# Nanobody mutations against a Pseudomonadota peptidase

Target peptidase: MSACAGSEPFALQVIGNSMMPEFPDGCIVIIEPDGVIKDGSYVVADTDEEVLLRRARTDGNKWWLEALEPGHPDIPSPGPTSMRGLVIQRAGRRRKDRKYYL

Starting nanobody binder (both chains are numbered sequentially): EVQLVESGGGLVQPGGSLRLSCAASGFTISTYVMAWFRQAPGKEREFVAESRKGSPTLYGASVVGRFTMSRDDSKNTVYLQMNSLRAEDTAVYYCAARRAGGYNRTFDYWGQGTLVTVSS

In silico complex, binder last:
Amino acid sequence: MSACAGSEPFALQVIGNSMMPEFPDGCIVIIEPDGVIKDGSYVVADTDEEVLLRRARTDGNKWWLEALEPGHPDIPSPGPTSMRGLVIQRAGRRRKDRKYYL
Amino acid sequence: EVQLVESGGGLVQPGGSLRLSCAASGFTISTYVMAWFRQAPGKEREFVAESRKGSPTLYGASVVGRFTMSRDDSKNTVYLQMNSLRAEDTAVYYCAARRAGGYNRTFDYWGQGTLVTVSS
Repeated sequence: MSACAGSEPFALQVIGNSMMPEFPDGCIVIIEPDGVIKDGSYVVADTDEEVLLRRARTDGNKWWLEALEPGHPDIPSPGPTSMRGLVIQRAGRRRKDRKYYL
Repeated sequence: EVQLVESGGGLVQPGGSLRLSCAASGFTISTYVMAWFRQAPGKEREFVAESRKGSPTLYGASVVGRFTMSRDDSKNTVYLQMNSLRAEDTAVYYCAARRAGGYNRTFDYWGQGTLVTVSS
């Protein structure tokens, strides 16, 4: 197996406000690399400058990455092959803070 | 010549802690994605942690909350602080590096590894 990111889930701790209110600063998300990414999916993606948590959007031809908080410009994306994977869970210390995504 | 040298491995009891170091030479880590992987005998290599300067650290789901990766760009070194160790953490731990940017996520540079044994 390659040493690249494989099929195993991984985690990211959210930094900043760009995905408020759904993903507050400091929350932990679990990412499935093999998850199917559709319009509206939450994803972790690489850009030339950084790794980001965003909402993936498509009109059928083009993809872009969208913050939930206003004031953050959309980022053009080549599409799902440029994305690390699909957010499937928001982890939390309390059960009520946990959420699963389809 | 690029070189990654891991250190800090050893024998530790369950619940214990270790800190691994990876000293890089031949390149400056500030423009690289640095990572830790591990491989237990008879198993495939497993992602442990990844750090890109200015980005959140990524962790394998099995280690999140227990392991912390950090960078010291002035010493050209990355670290893996491993807490609450379990028997299943026993493995050879490898430091790896790739250039930041783009969409190719293959790691080109690898250290020789340092053995961590967690045994009661």

All structures and effects described here are computed predictions, and none has been confirmed by experiment.

## Variant 1

Q: With the starting nanobody as the reference, what does mutating its Gly54 to Asp do?

A: The variant is predicted to bind much more weakly, so the reference stays. Gly54, in CDR2, only grazes target Glu50, and with Asp the nanobody has no reliable placement. A new negative charge beside an acidic loop may be repelled.

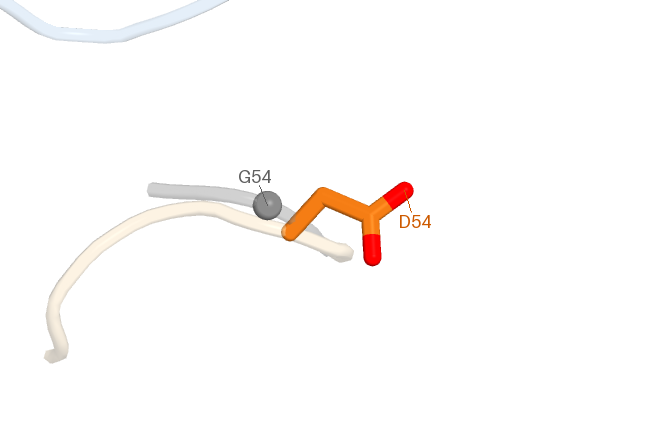
Gly54 to Asp, with no target residue near enough to draw; close-ups show old side chains in gray, new ones in orange and target residues in blue. These views use one predicted model apiece and draw its polar contacts as dashes; only those that persist from model to model count as bonds in the text.

## Variant 2

Q: What happens when the binder's Arg105 goes to Glu?

A: Predicted binding is much weaker. In CDR3, Arg105 forms a salt bridge with target Asp46 and rests against target Arg84, despite their like charges. Glu yields no dependable pose, perhaps because it brings a negative charge toward Asp46.

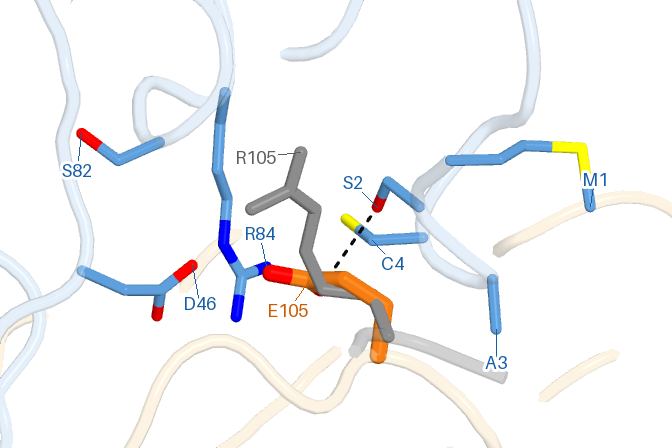
Arg105 to Glu, with target Asp46, Ser82 and Arg84.

## Variant 3

Q: How about Arg105 to Ile?

A: This variant is predicted to bind more weakly, and its pose is uncertain. Short, branched Ile cannot pair with target Asp46 and may lack the reach to compensate by packing on target Arg84.

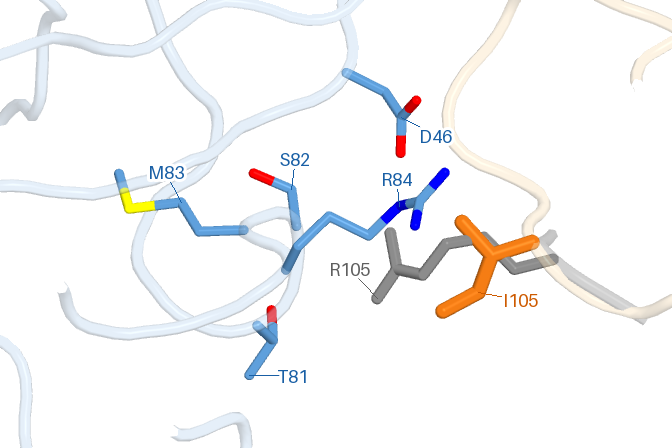
Arg105 to Ile, with target Asp46 and Thr81 through Arg84.

## Variant 4

Q: What follows from Arg52 to Ile, Leu58 to Phe and Tyr59 to His in CDR2?

A: Much weaker binding is predicted, without a settled pose. In the reference, Arg52 hydrogen-bonds to the backbone of target Thr47, Asp48 and Glu49. Leu58 lies against target Phe10 and Leu12, while Tyr59 pairs backbone to backbone with target Ala11. Ile cannot replace Arg's hydrogen bonds, though any of the mutations could contribute.

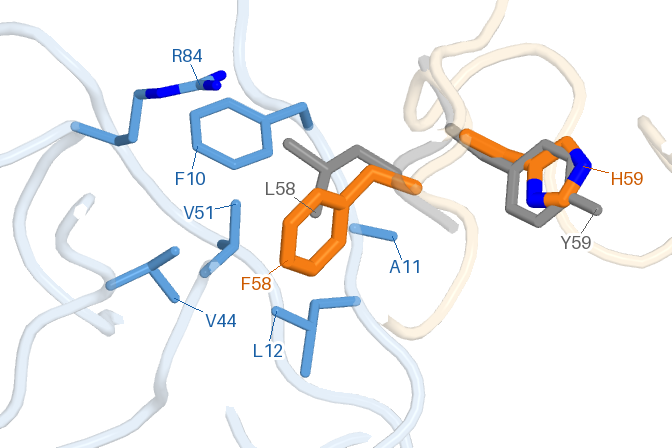
Leu58 to Phe and Tyr59 to His, overlaid on the reference pose near target Phe10, Ala11 and Leu12.

## Variant 5

Q: What is the effect of Phe107 to Val in CDR3?

A: The nanobody is predicted to bind much more weakly and loses its defined placement. Phe107 only brushes target Ala3 and Cys4, so contacts do not explain this. Val may support the loop's shape less well.

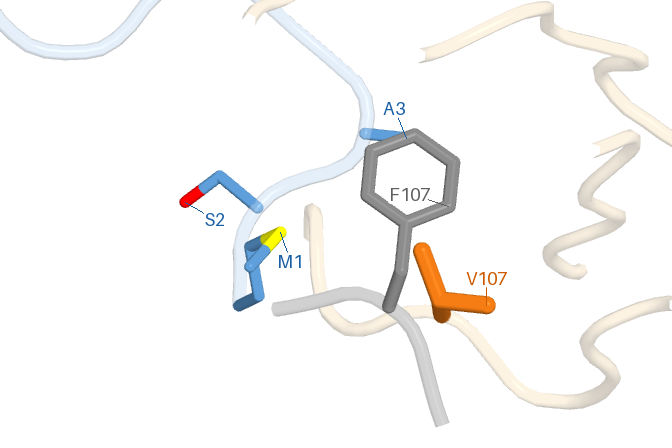
Phe107 to Val, with target Met1, Ser2 and Ala3.

## Variant 6

Q: How does Thr57 to Trp in CDR2 fare?

A: It is predicted to bind more weakly. Both side chains make only glancing contact with target Ala11, Leu12 and Gln13. The added bulk gains no packing, but the contacts leave the loss unexplained.

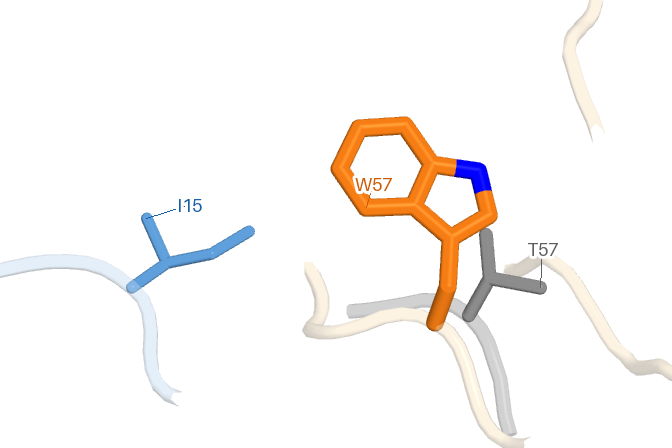
Thr57 to Trp, with target Ile15.

## Variant 7

Q: What does the binder's Glu50 to Gln change?

A: The prediction is for much weaker binding, with no trustworthy pose. This CDR2 Glu forms a salt bridge with target Arg84. Gln keeps the size but removes the charge, which suggests that the charge pairing matters.

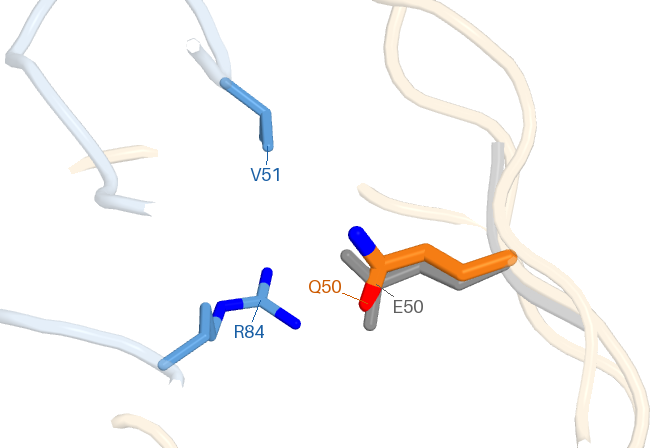
Binder Glu50 to Gln, overlaid on the reference pose near target Val51 and Arg84.

## Variant 8

Q: What comes of combining Arg52 to Ser, Leu58 to Asn and Arg105 to Tyr?

A: The combination is predicted to bind much more weakly, and no clear pose emerges. Ser is probably too short for the target backbone that Arg52 holds, Asn puts a polar group by target Phe10 and Leu12, and Tyr gives up the salt bridge to target Asp46. Their effects cannot be separated.

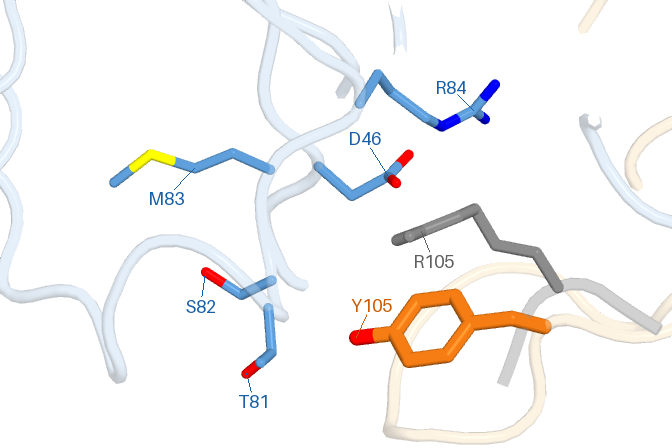
Arg105 to Tyr, overlaid on the reference pose near target Asp46 and Thr81 through Arg84.

## Variant 9

Q: What about Thr57 to Val, Thr106 to Glu and Phe107 to Met?

A: This variant is predicted to bind more tightly and becomes the reference, carrying all three mutations forward. Val57 skims target Ala11 through Gln13, as Thr did. Position 106 shifts its light contact from target Cys4 to Ser2, and Met107 grazes only target Ala3. Such faint contacts neither explain the gain nor single out a mutation.

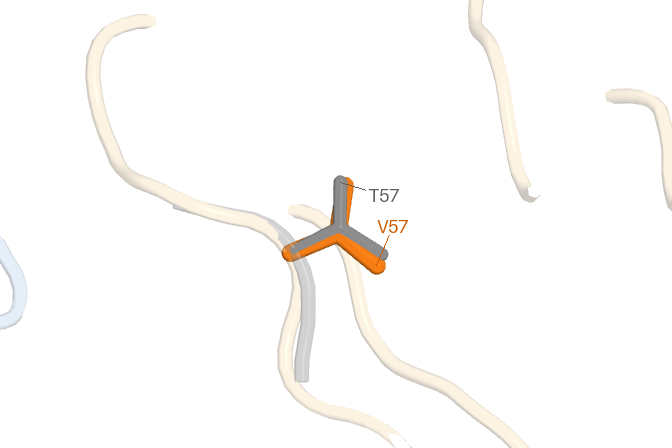
Thr57 to Val, with no target residue near enough to draw.

## Variant 10

Q: How does CDR2 respond to Arg52 to Tyr, Ser55 to Ala and Tyr59 to Ser?

A: Binding is predicted to be much weaker, with the placement unresolved. Ser55 packs against target Val51 and hydrogen-bonds to its backbone, and Ala lacks the hydroxyl. Tyr52 is also unlikely to reproduce Arg's bonds to the acidic loop. Both are plausible causes, and Ser59 may contribute too.

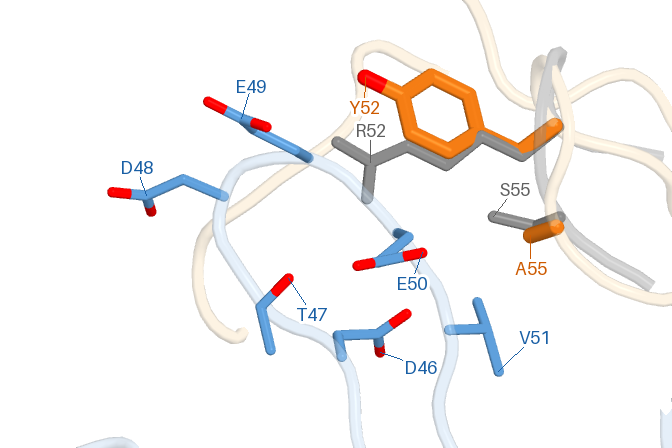
Arg52 to Tyr and Ser55 to Ala, with target Asp46 through Val51.

## Variant 11

Q: What results from Ser55 to Ile, Leu58 to Pro and Tyr103 to Met?

A: The trio is predicted to bind much more weakly and finds no convincing pose. Ile55 has no hydroxyl for target Val51, Pro58 may distort the backbone beside target Phe10 and Leu12, and Met103 removes the CDR3 ring that lay on target Pro78 and Ser82. No single cause is isolated.

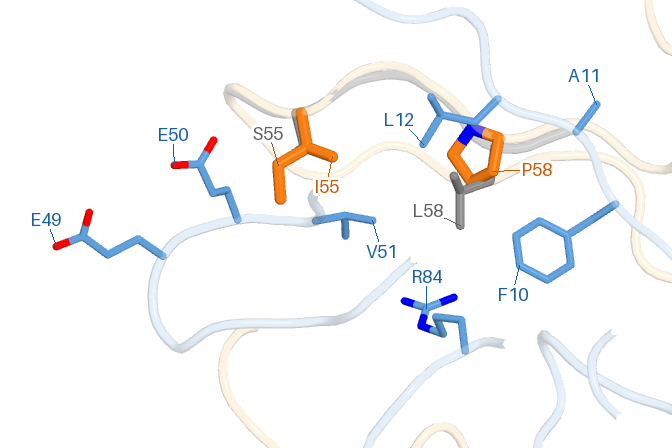
Leu58 to Pro and Ser55 to Ile, overlaid on the reference pose near target Phe10, Leu12 and Val51.

## Variant 12

Q: What does Arg105 to Trp do?

A: With Trp, the nanobody is predicted to bind more tightly, making this the new reference. The salt bridge to target Asp46 disappears, but the indole packs across target Asp46, Ser82, Met83 and Arg84. Broader packing and relief of the repulsion with Arg84 probably outweigh the lost charge pair.

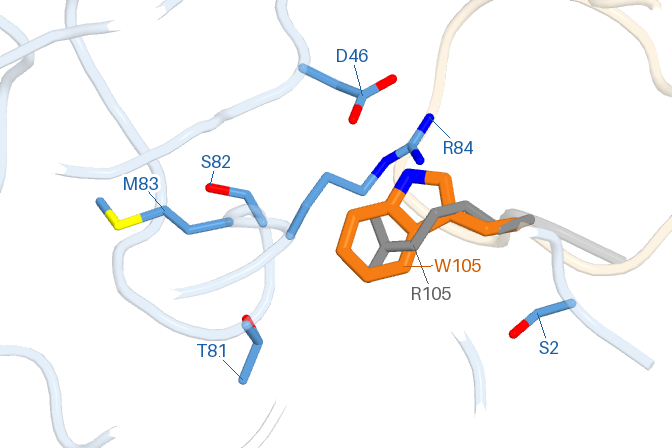
Arg105 to Trp, with target Asp46 and Thr81 through Arg84.

## Variant 13

Q: What happens with Arg52 to Asn, Pro56 to Trp and Arg98 to Tyr?

A: Predicted binding becomes much weaker, and the pose is unreliable. Pro56 nestles against target Leu12 and Ile15, where Trp may be too large. Asn52 has less reach toward the target's acidic loop. Removing CDR3's Arg98 might ease repulsion with target Arg84, but any benefit is hidden.

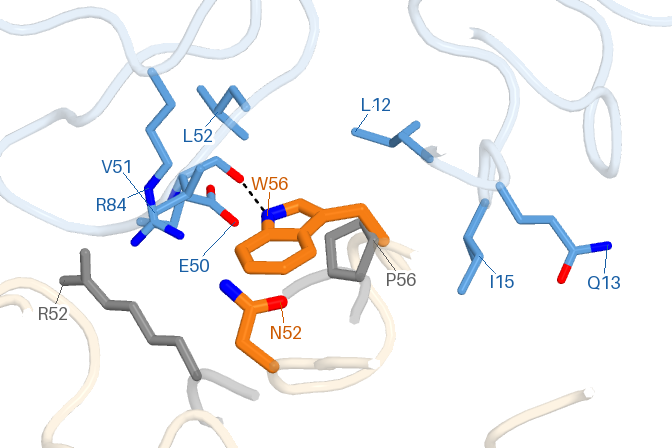
Pro56 to Trp and Arg52 to Asn, with target Leu12, Ile15, Glu50 and Val51.

## Variant 14

Q: How do Ser55 to Asp, Tyr59 to Gln and Trp105 to Tyr fare together?

A: They give a variant predicted to bind much more weakly, with no firm placement. Asp55 brings negative charge near the acidic residues preceding target Val51, and Tyr105 offers a smaller ring to the target's Ser82 through Arg84. Gln59 could in principle keep its backbone bond, but individual effects are unknown.

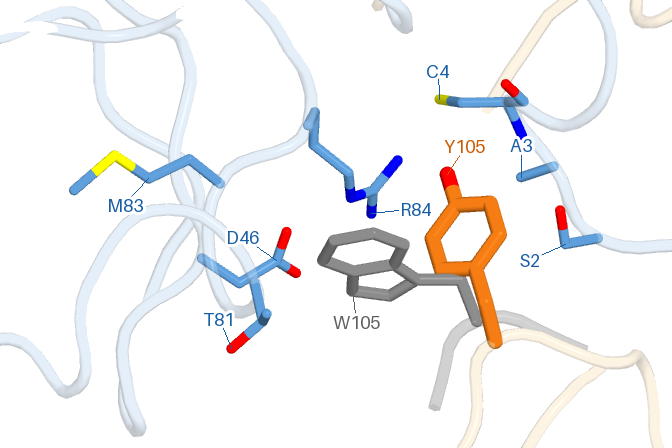
Trp105 to Tyr, overlaid on the reference pose near target Asp46, Met83 and Arg84.

## Variant 15

Q: What is the outcome of Tyr32 to His, Tyr59 to Leu and Arg99 to Glu?

A: Tighter binding is predicted, and all three mutations enter the reference. Leu59 keeps the backbone hydrogen bond to target Ala11, so that bond does not require Tyr. Positions 32 in CDR1 and 99 in CDR3 have no lasting target contact before or after. The gain may be indirect and cannot be assigned to one mutation.

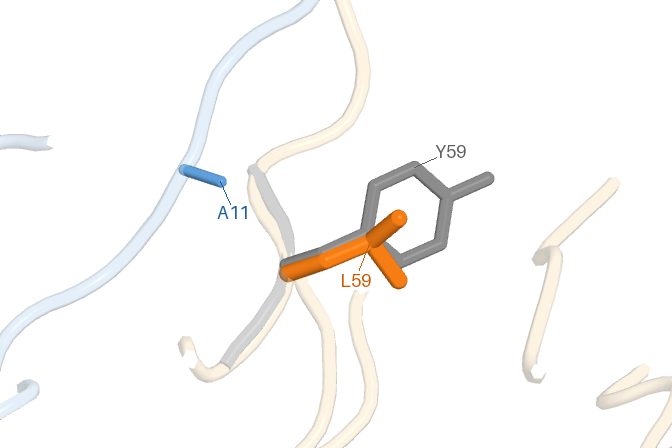
Tyr59 to Leu, with target Ala11.

## Variant 16

Q: What do Arg52 to Ile, Val57 to Arg and Tyr103 to Asn bring?

A: This set is predicted to bind much more weakly, leaving the pose in doubt. Ile52 cannot supply Arg's hydrogen bonds, and Asn103 removes a ring that now lies against target Asp46, Pro78 and Ser82. Arg57 adds bulk and charge at a marginal contact. The loss may be shared.

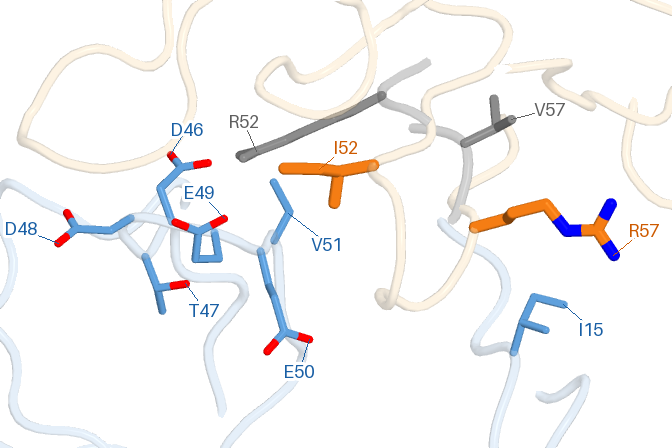
Arg52 to Ile and Val57 to Arg, with target Ile15 and Asp46 through Val51.

## Variant 17

Q: What about Ser55 to Gly, Arg98 to Lys and Trp105 to Tyr?

A: The variant is predicted to bind much more weakly and lacks a credible pose. In the current reference, Arg98 forms a salt bridge with target Asp46, and Trp105 hydrogen-bonds to the same residue. Lys and Tyr preserve charge and aromaticity, but perhaps not the geometry. Gly55 also removes the side chain facing target Val51, so the cause stays open.

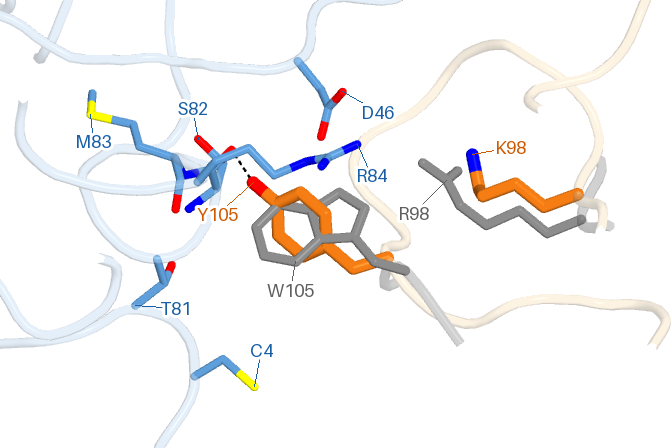
Trp105 to Tyr and Arg98 to Lys, with target Asp46, Ser82, Met83 and Arg84.

## Variant 18

Q: How does the nanobody fare with Leu58 to Gly, Tyr103 to Ser and Trp105 to Val?

A: It is predicted to bind much more weakly, with no well-defined pose. All three side chains shrink, probably sacrificing packing on both the target's Phe10 and Leu12 and its patch around Asp46 and Ser82.

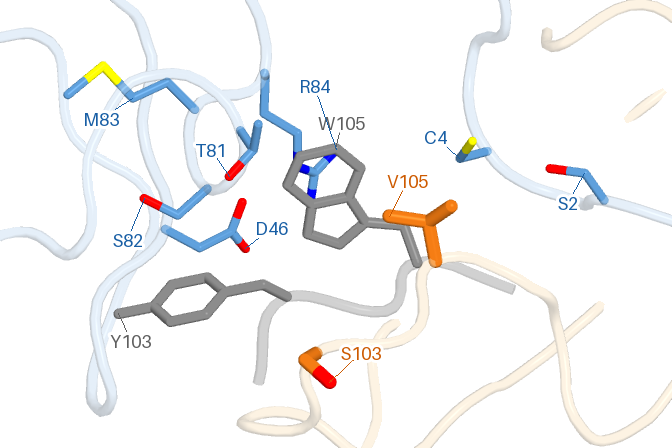
Trp105 to Val and Tyr103 to Ser, overlaid on the reference pose near target Asp46, Ser82 and Arg84.

## Variant 19

Q: What follows from Arg52 to Ile, Ser55 to Lys and Leu59 to Gly?

A: Much weaker binding is predicted, and the placement is uncertain. Lys55 adds positive charge near the target's acidic loop, but evidently does not offset the changes as a whole. Arg52's hydrogen bonds and Ser55's hydroxyl are gone, and Gly59 may loosen the backbone that pairs with target Ala11.

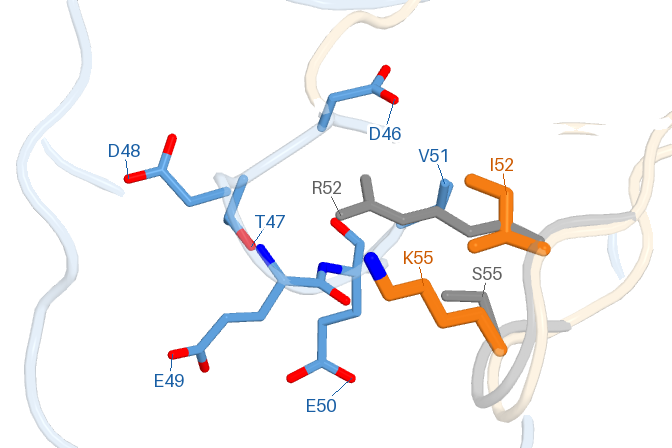
Arg52 to Ile and Ser55 to Lys, with target Asp46 through Val51.

## The overall best design

Variant 15 is the best design, predicted to bind much more tightly than the start, with a confidently modelled interface. It carries His32, Val57, Leu59, Glu99, Trp105, Glu106 and Met107.

Final sequence: EVQLVESGGGLVQPGGSLRLSCAASGFTISTHVMAWFRQAPGKEREFVAESRKGSPVLLGASVVGRFTMSRDDSKNTVYLQMNSLRAEDTAVYYCAAREAGGYNWEMDYWGQGTLVTVSS

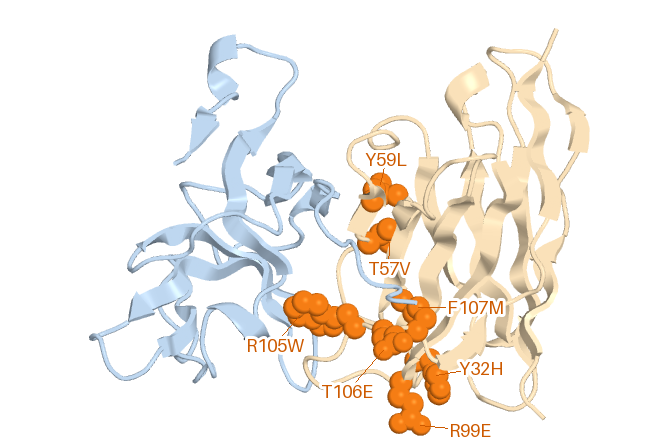
The final complex, with the target in pale blue, the binder in pale orange and side chains that differ from the start as orange spheres.

## What this target wants

Around target Asp46 and Arg84, the predictions favor an acidic binder Glu50 and a broad Trp105, each supported by a single-mutation comparison. Tyr103 and Arg98 complete this patch.

Along the target's acidic loop and Val51, they favor a long hydrogen-bond donor, Arg52, and a small hydroxyl, Ser55. Compact, nonpolar Pro56 and Leu58 cover target Phe10, Leu12 and Ile15. Evidence for these four, as for Tyr103 and Arg98, comes only from contacts and combined mutations.

Binder positions 59 and 61 pair with the target's Ala11 and Pro9 through the backbone, and either Tyr or Leu serves at 59. Framework Phe37, Phe47 and Trp110 add aromatic packing near the target's N-terminus.

The predictions favor avoiding Asp54, Trp57, Val107, Glu or Ile at 105, and the loss of the binder's charge at 50.